The binder covered a mostly hydrophobic surface on a DUF2867 domain-containing protein from Actinomycetes: a helical stretch rich in valine, alanine and proline, flanked by another helix, strands and several arginines. All structures and binding outcomes here were computed, not measured.

Target sequence: MTTVWVRRVEAPQVVPGGEDLTDSDYVSAFELTAPRARARTPEEWARATFEGAPAPVRWLLVGGWTLVLGLRLGPRTSPAHVLGWPVPDSGPDSITLAAASRLVAARNVVVVDGARVVWVTSVRFHGRVGRAVWAVAAPVHHLAVPFLLGRAGRRG

The starting design, a 66-residue minibinder with three helices, served as the first lead: DDDDDDDDAFDRFFKFSVEEVAQMSAEEFLIALLQQFRDMFGNRKFLEFFFDALFDDDDRRRRRRR

Modelled complex:
């Protein structure tokens, strides 16, 4: 089974864990449709997407997160983290990755529902520098999530 | 149209479809990323948006809170 689709969808107003996304400065959602979406937990999907990325892409992501956005990440190979992202919430239907800096606060929520995996990203800007830095980071985000999510779907 | 300006600005400068990106190889992705940044920084409207965001007093945030 190698037929998977990724598309941009409207982000929900509320994600699992009760977070209200209407207070975010940026929100996006990408949906993967895969027949075996439920063969992985949300944590396994998050790891397949970020930690399963090709090495140059992983370096690019970690470099961008830490050097451009300034995000405070933890160890890249920790059970408490996904490629350095702290995991404040994890369950059978979703996982939340959250990190912050002086420039932005960012969250990635991965929701698995039936044959769908939805990757929701929200960012709050801290001042005008945070907004400007995110303007540079956003194209990386818009390319990386569909690329990595699609790749993860084809490999699972 | 007001809140969509921020999303439109990011989307306006994005030159690839989501479906296209999702099917790329790693090499194609890295090349696409370089092309995206080249085109974005060569675009005067993006540079104006970027510097306006850097020096503005956050009018977009006020509109989002209405």
């Amino acid at each position: 089974m190698t037929t998977v689709w990724v598309r941009r969808v409207e982000a929900p107003q509320v994600v699992p864990g009760g977070e209200d996304l209407t207070d975010s400065d940026y929100v996006s959602a990408f949906e993967l449709t895969a027949p075996r979406a439920r063969a992985r937990t949300p944590e396994e999907w998050a790891r397949a997407t970020f930690e399963g990325a090709p090495a140059p892409v992983r370096w690019l992501l970690v470099g961008g997160w830490t050097l451009v956005l300034g995000l405070r990440l933890g160890p890249r190979t920790s059970p408490a983290h996904v490629l350095g992202w702290p995991v404040p919430d994890s369950g059978p239907d979703s996982i939340t990755l959250a990190a912050a800096s002086r420039l932005v606060a960012a969250r990635n929520v991965v929701v698995v529902d039936g044959a769908r995996v939805v990757w929701v990203t929200s960012v709050r800007f801290h001042g005008r520098v945070g907004r400007a830095v995110w303007a540079v980071a956003a194209p990386v985000h818009h390319l990386a999530v569909p690329f990595l999510l699609g790749r993860a779907g084809r490999r699972g | 149209d007001d809140d969509d300006d921020d999303d439109d600005a990011f989307d306006r400068f994005f030159k690839f479809s989501v479906e296209e990106v999702a099917q790329m190889s790693a090499e194609e992705f890295l090349i696409a990323l370089l092309q995206q940044f080249r085109d974005m920084f060569g675009n005067r409207k993006f540079l104006e948006f970027f510097f306006d965001a850097l020096f503005d007093d956050d009018d977009r945030r006020r509109r989002r809170r209405r």

## Mutant 1: V21M, S25Q, F49M

Binder V21 sat against target L143, P146 and F147, S25 grazed F147, and F49 rested on target A135. Carrying V21M, S25Q and F49M, the binder was predicted to bind worse than the current lead. M21 kept only L143, Q25 still grazed F147, and M49 had no steady partner. The flexible methionines probably fitted less snugly.

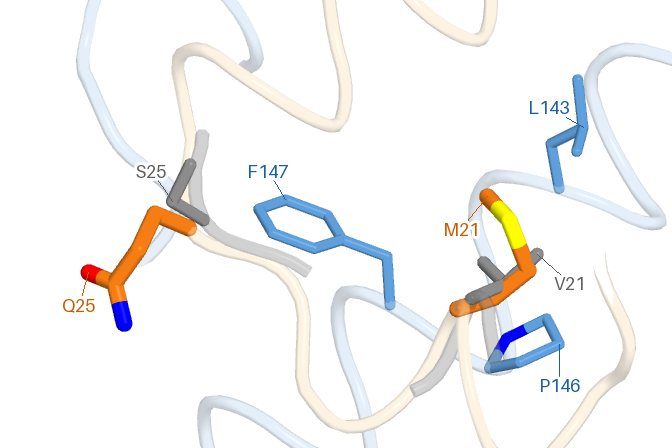
V21M and S25Q near target L143, P146 and F147, with old side chains gray, new ones orange and target residues blue. These views use one predicted model apiece and draw its polar contacts as dashes; the text follows the consensus of the predictions, so the two can differ.

## Mutant 2: V18M, E19V, Q23D

In the first helix, V18 nestled among target V6, R7, F30 and P146, while E19 brushed V6 and Q23 brushed V4 and R154. Against the target, this mutant performed worse than the current lead in the prediction. D23 formed a salt bridge with R154, but M18 lost V6 and R7, and V19 made no lasting contact. The lost packing may have outweighed the charge pair.

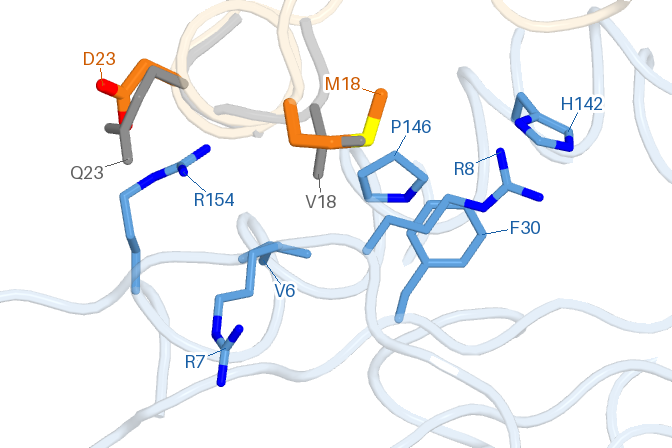
V18M and Q23D with target V6, R7, F30, P146 and R154.

## Mutant 3: L33F, F46W, A53L

L33, in the second helix, touched target L60, V140 and L143. In the third, F46 skimmed target A135 and A53 met R131. Predicted affinity with L33F, F46W and A53L improved, and this became the current lead. F33 kept L60 and V140, W46 settled on V136, and L53 added A132. Larger hydrophobic groups plausibly covered the target's small side chains better, though no edit was tested alone.

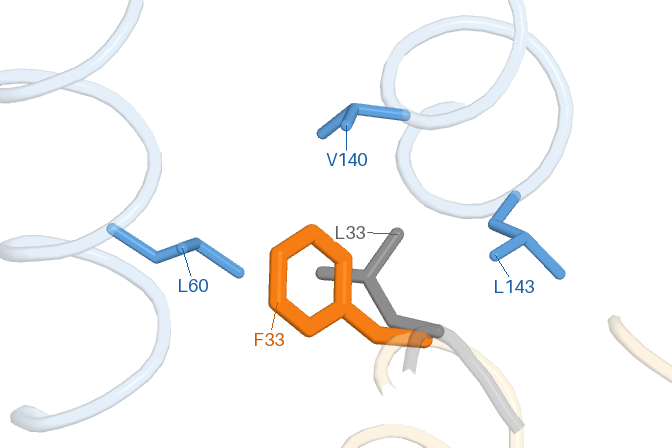
L33F beside target L60, V140 and L143.

## Mutant 4: Q23Y, L53F

Binder Q23 lay lightly against target V4 and R154, and L53 covered R131 and A132. Grafting Q23Y and L53F onto the current lead loosened its modelled grip. Yet Y23 packed against both its neighbors and hydrogen-bonded to the V4 backbone, while F53 added A135. These contacts did not explain the decline.

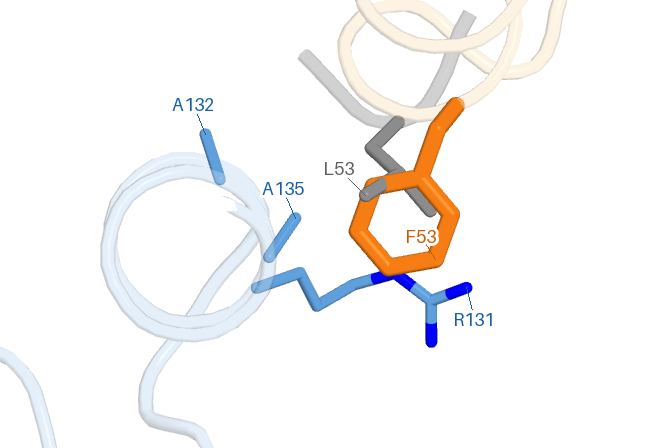
L53F beside target R131, A132 and A135.

## Mutant 5: F29N, F37M, F50R

Binder F29 contacted target V57, L143, A144 and F147; F37 contacted V136 and V140; and F50 contacted A132 and V136. With F29N, F37M and F50R, the binder was expected to bind far worse than the current lead. No reliable bound arrangement emerged. Removing three rings and putting polar groups on a greasy face probably undermined the interface, the binder's fold, or both.

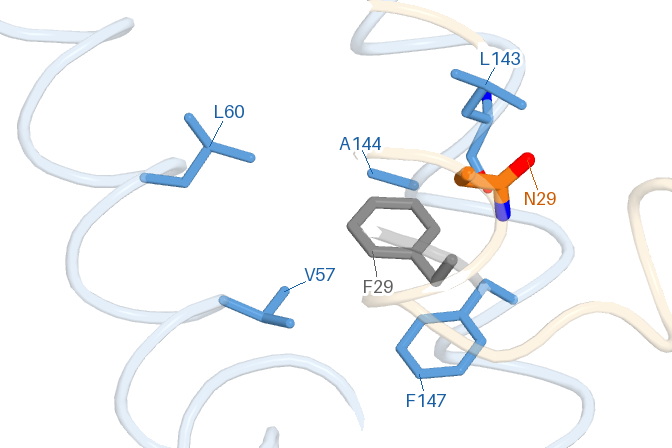
F29N, laid onto the lead's pose, with target V57, L60, L143, A144 and F147.

## Mutant 6: F14A, F33N, L54M

Loop residue F14 leaned on target H142 and L143, and F33 on L60 and V140. Binder L54 covered V129 and A132, its backbone hydrogen-bonding to R128. The F14A, F33N, L54M mutant performed worse than the current lead in the model. A14 lost steady contact, N33 only skimmed its hydrophobic neighbors, and M54 kept just A132. Thinner nonpolar packing was the likely cost.

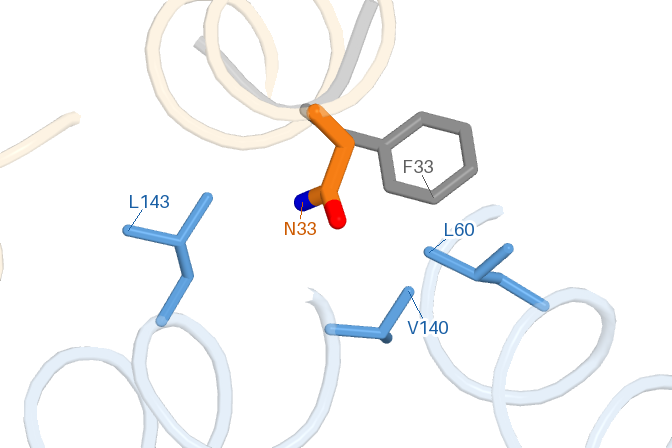
F33N beside target L60, V140 and L143.

## Mutant 7: E19L, S25E, F50L

Binder E19 grazed target V6 and R7, S25 grazed F147, and F50 lay on A132 and V136. Computed affinity with E19L, S25E and F50L was compromised. L19 and E25 stayed marginal, and L50 kept the same partners, perhaps covering them less fully than a ring. Binder F10 also slipped off target Y26, F125 and W134, which may have contributed.

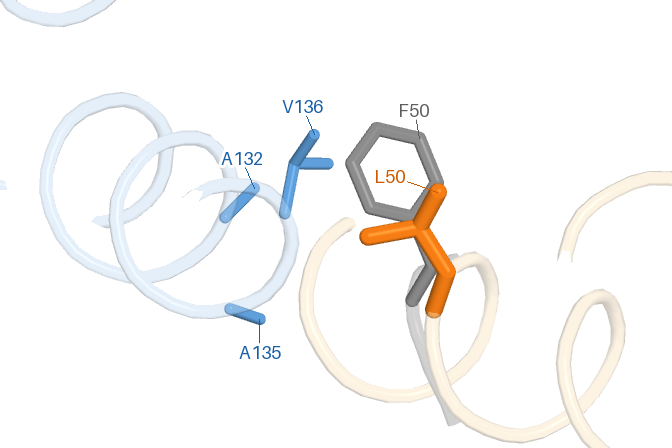
F50L beside target A132, A135 and V136.

## Mutant 8: D7A, F37Y

D7, in the binder's acidic opening stretch, had no steady partner, while F37 rested on target V136 and V140. Adding D7A and F37Y tightened the predicted grip, making this the current lead. A7 touched target Y26. Y37 kept its packing, added P139 and hydrogen-bonded to the backbone of V136 and V140. Proline leaves a nearby helix carbonyl without its usual partner, which may suit a tyrosine hydroxyl, though D7A could share the credit.

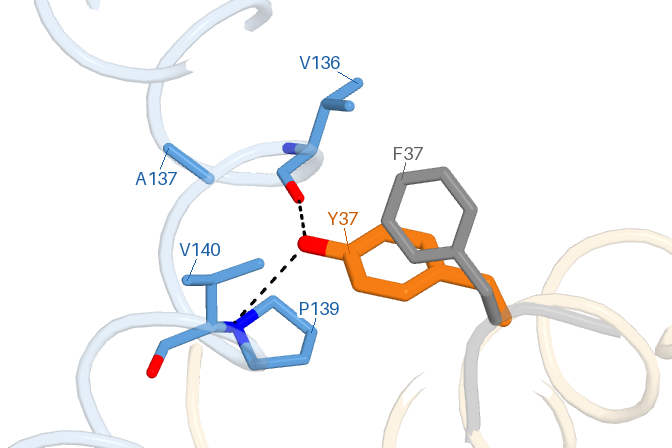
F37Y against target V136, A137, P139 and V140.

## Mutant 9: F33W, Y37G

Binder F33 touched target L60 and V140, a helical turn from where Y37 gripped V136, P139 and V140. Carrying F33W and Y37G, the binder was predicted to bind far worse than the current lead. W33 added L143, but G37 made no stable contact. Glycine removed both ring and hydroxyl and tends to destabilize helices, making it the likelier cause.

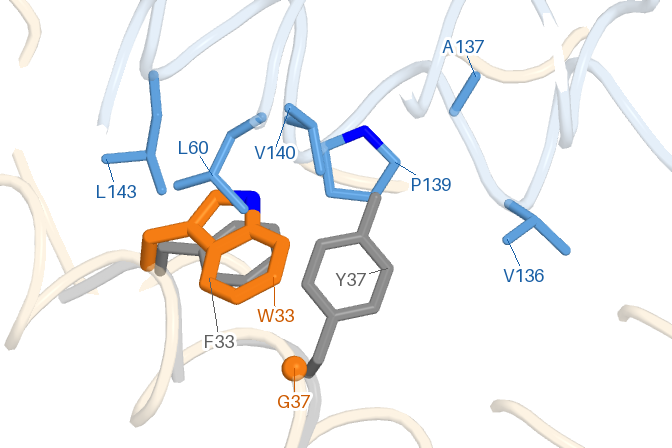
F33W and Y37G with target L60, V136, P139, V140 and L143.

## Mutant 10: F10Y, F14I, A26E

Binder F10 sat among target Y26, F125, W134 and A135, F14 touched H142 and L143, and A26 touched P54. The F10Y, F14I, A26E mutant performed on par with the current lead in the prediction and was not kept. Y10 added A138 and a hydrogen bond to the R131 backbone, I14 traded L143 for P139, and E26 stayed on P54. The effects may have been small or offsetting.

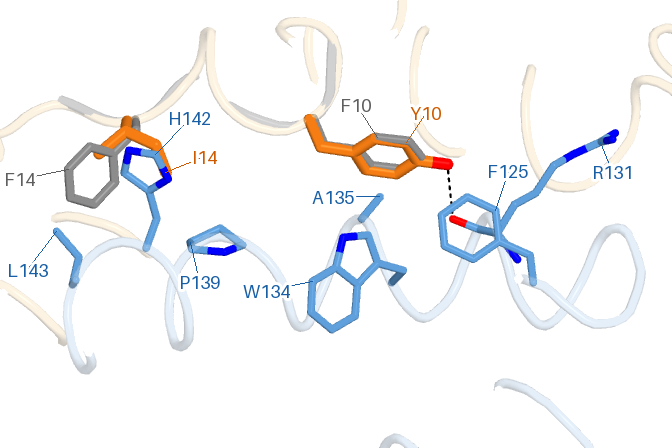
F10Y and F14I with target F125, R131, W134, P139, H142 and L143.

## Mutant 11: A7Q, D11K, L54T

Binder A7 touched target Y26, D11 paired with R8 and met H142, and L54 covered V129 and A132. Predicted affinity with A7Q, D11K and L54T fell sharply. Q7 only brushed target D25, K11 lost the salt bridge, and T54 merely grazed R128 and A132. Placing a positive charge near arginine and shrinking a hydrophobic contact probably both hurt.

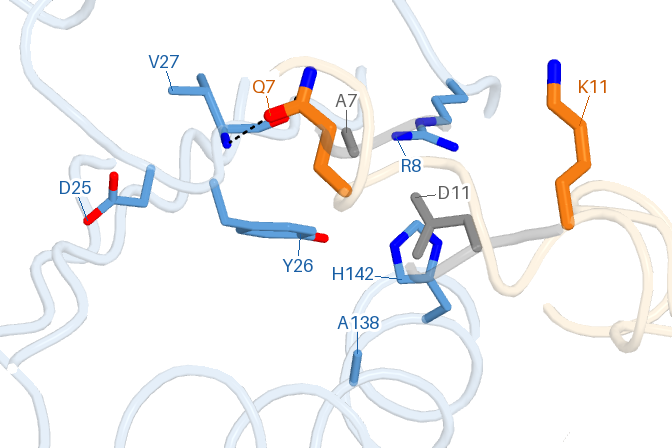
D11K and A7Q near target R8, D25, Y26 and H142.

## Mutant 12: A22Y, Q23Y, F41R

Binder A22 touched target V6 and made a backbone hydrogen bond to R154; Q23 grazed V4 and R154, and F41 grazed V136. Grafting on A22Y, Q23Y and F41R left the modelled grip about unchanged, and the current lead stayed. Y22 spread over target V4, W5, V6, G150 and R154, while Y23 and R41 found no steady partners. Binder F16 and V18 lost L143 and P146 respectively, perhaps cancelling any gain.

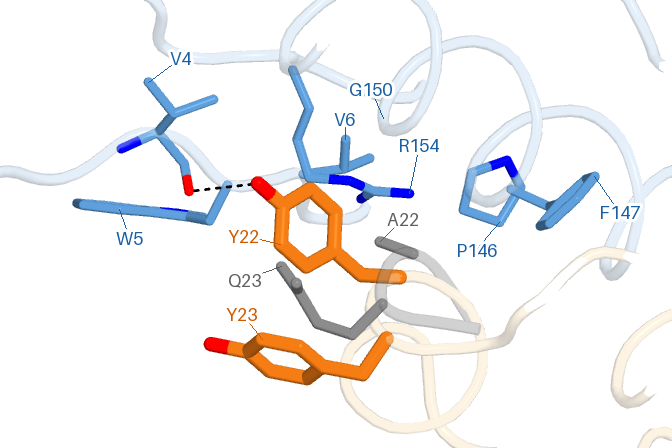
A22Y and Q23Y near target V4, W5, V6, G150 and R154.

## Mutant 13: D8N, Y37A, L54N

Binder D8 brushed target R8, Y37 held V136, P139 and V140, and L54 covered V129 and A132. With D8N, Y37A and L54N, the binder was expected to bind far worse than the current lead. None of the replacements held a contact. Alanine favors helices, so missing side-chain packing seemed a better explanation than an unravelled second helix.

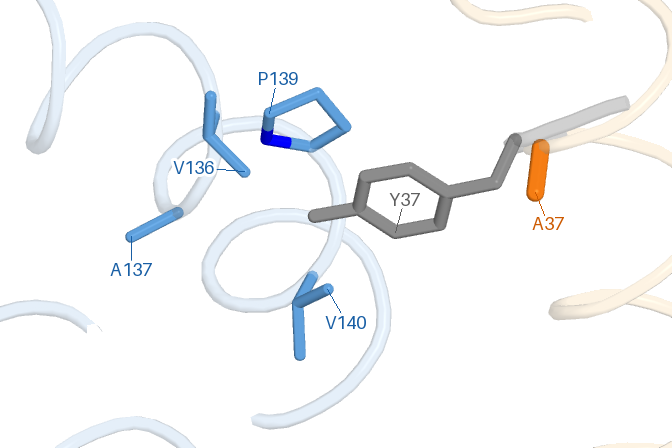
Y37A beside target V136, A137, P139 and V140.

## Mutant 14: F10Y, A26E, L30F

Binder F10 lay among target Y26, F125, W134 and A135, with A26 on P54 and L30 on P56. The F10Y, A26E, L30F mutant outperformed the current lead in the model and replaced it. Y10 added packing and a backbone hydrogen bond at R131, E26 kept P54, and F30 reached V57 as well as P56. Mutant 10 shared the first two edits, so the difference lay in adding F30, retaining F14, or both.

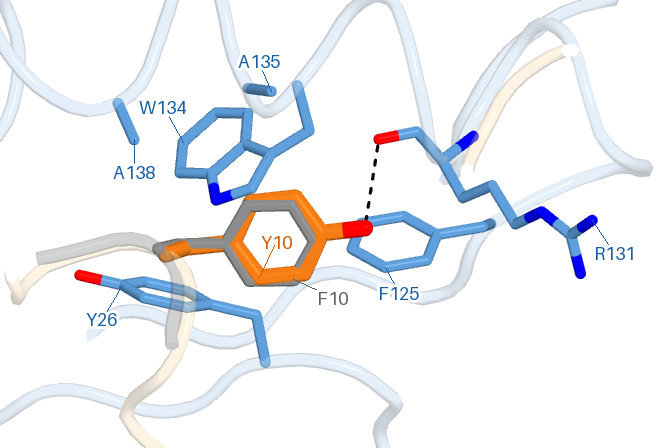
F10Y among target Y26, F125, R131, W134 and A135.

## Mutant 15: Y37I, L54K

Binder Y37 packed and hydrogen-bonded along target V136 to V140, and L54 sat on V129 and A132. Computed affinity with Y37I and L54K was severely compromised. I37 only grazed V140, and K54 only R128. Isoleucine probably lacked tyrosine's reach as well as its hydroxyl, while lysine brought positive charge to an arginine-lined patch.

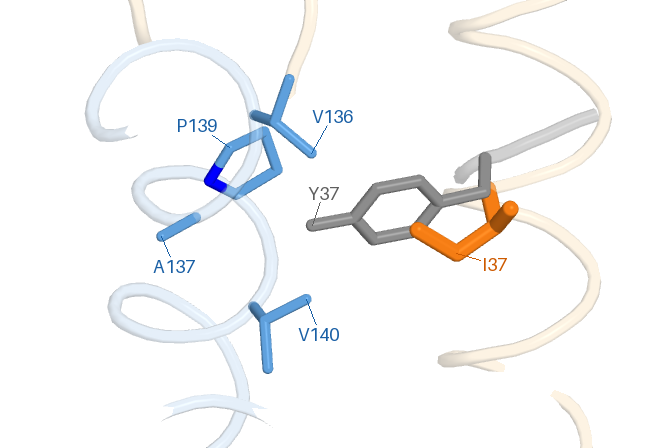
Y37I beside target V136, A137, P139 and V140.

## Mutant 16: Y10N, L54F

Binder Y10 contacted target Y26, F125, R131, W134 and A135, while L54 covered V129 and A132. Introducing Y10N and L54F loosened the current lead's predicted grip. F54 kept both partners and made a backbone hydrogen bond to R128, but N10 touched only A138, and binder D11 lost Y26 and H142. Vacating the aromatic cluster was the likelier cause.

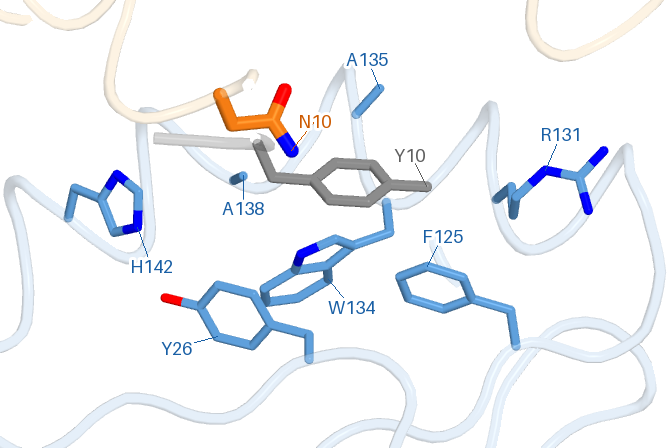
Y10N with target Y26, F125, R131, W134 and A138.

## What the target wants

The best design was mutant 14, predicted to bind far better than the start. It carried D7A, F10Y, A26E, L30F, L33F, F37Y, F46W and A53L.

Final sequence: DDDDDDADAYDRFFKFSVEEVAQMSEEEFFIAFLQQYRDMFGNRKWLEFFFDLLFDDDDRRRRRRR

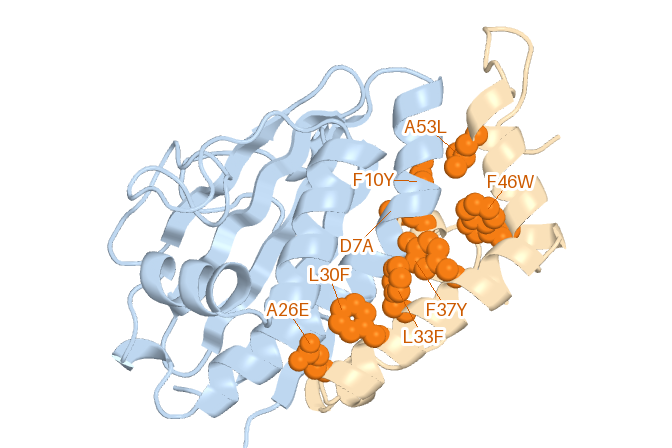
The final complex, with the target pale blue, the binder pale orange and side chains changed from the start as orange spheres.

Edits always came in groups, so individual preferences remain inferences. The predictions favor broad hydrophobic coverage: phenylalanines at binder positions 29, 30 and 33 over the patch around target V57 and L60, and aromatics at 46, 49 and 50 with leucines at 53 and 54 along target V129 to V136. Compact valines at binder 18 and 21 suit the area around target P146, and F14 covers target H142 and L143.

They also favor rings that can reach the target's backbone with a hydroxyl: binder Y37 at V136 and V140 and, less certainly, Y10 at R131. An acid at binder 11 complements target R8.

The predictions disfavor small or non-aromatic residues at binder 37, polar replacements at 10, 29, 33, 50 or 54, and positive charge facing the target's arginines. Extra contacts around binder 22 and 23 came with no net predicted gain.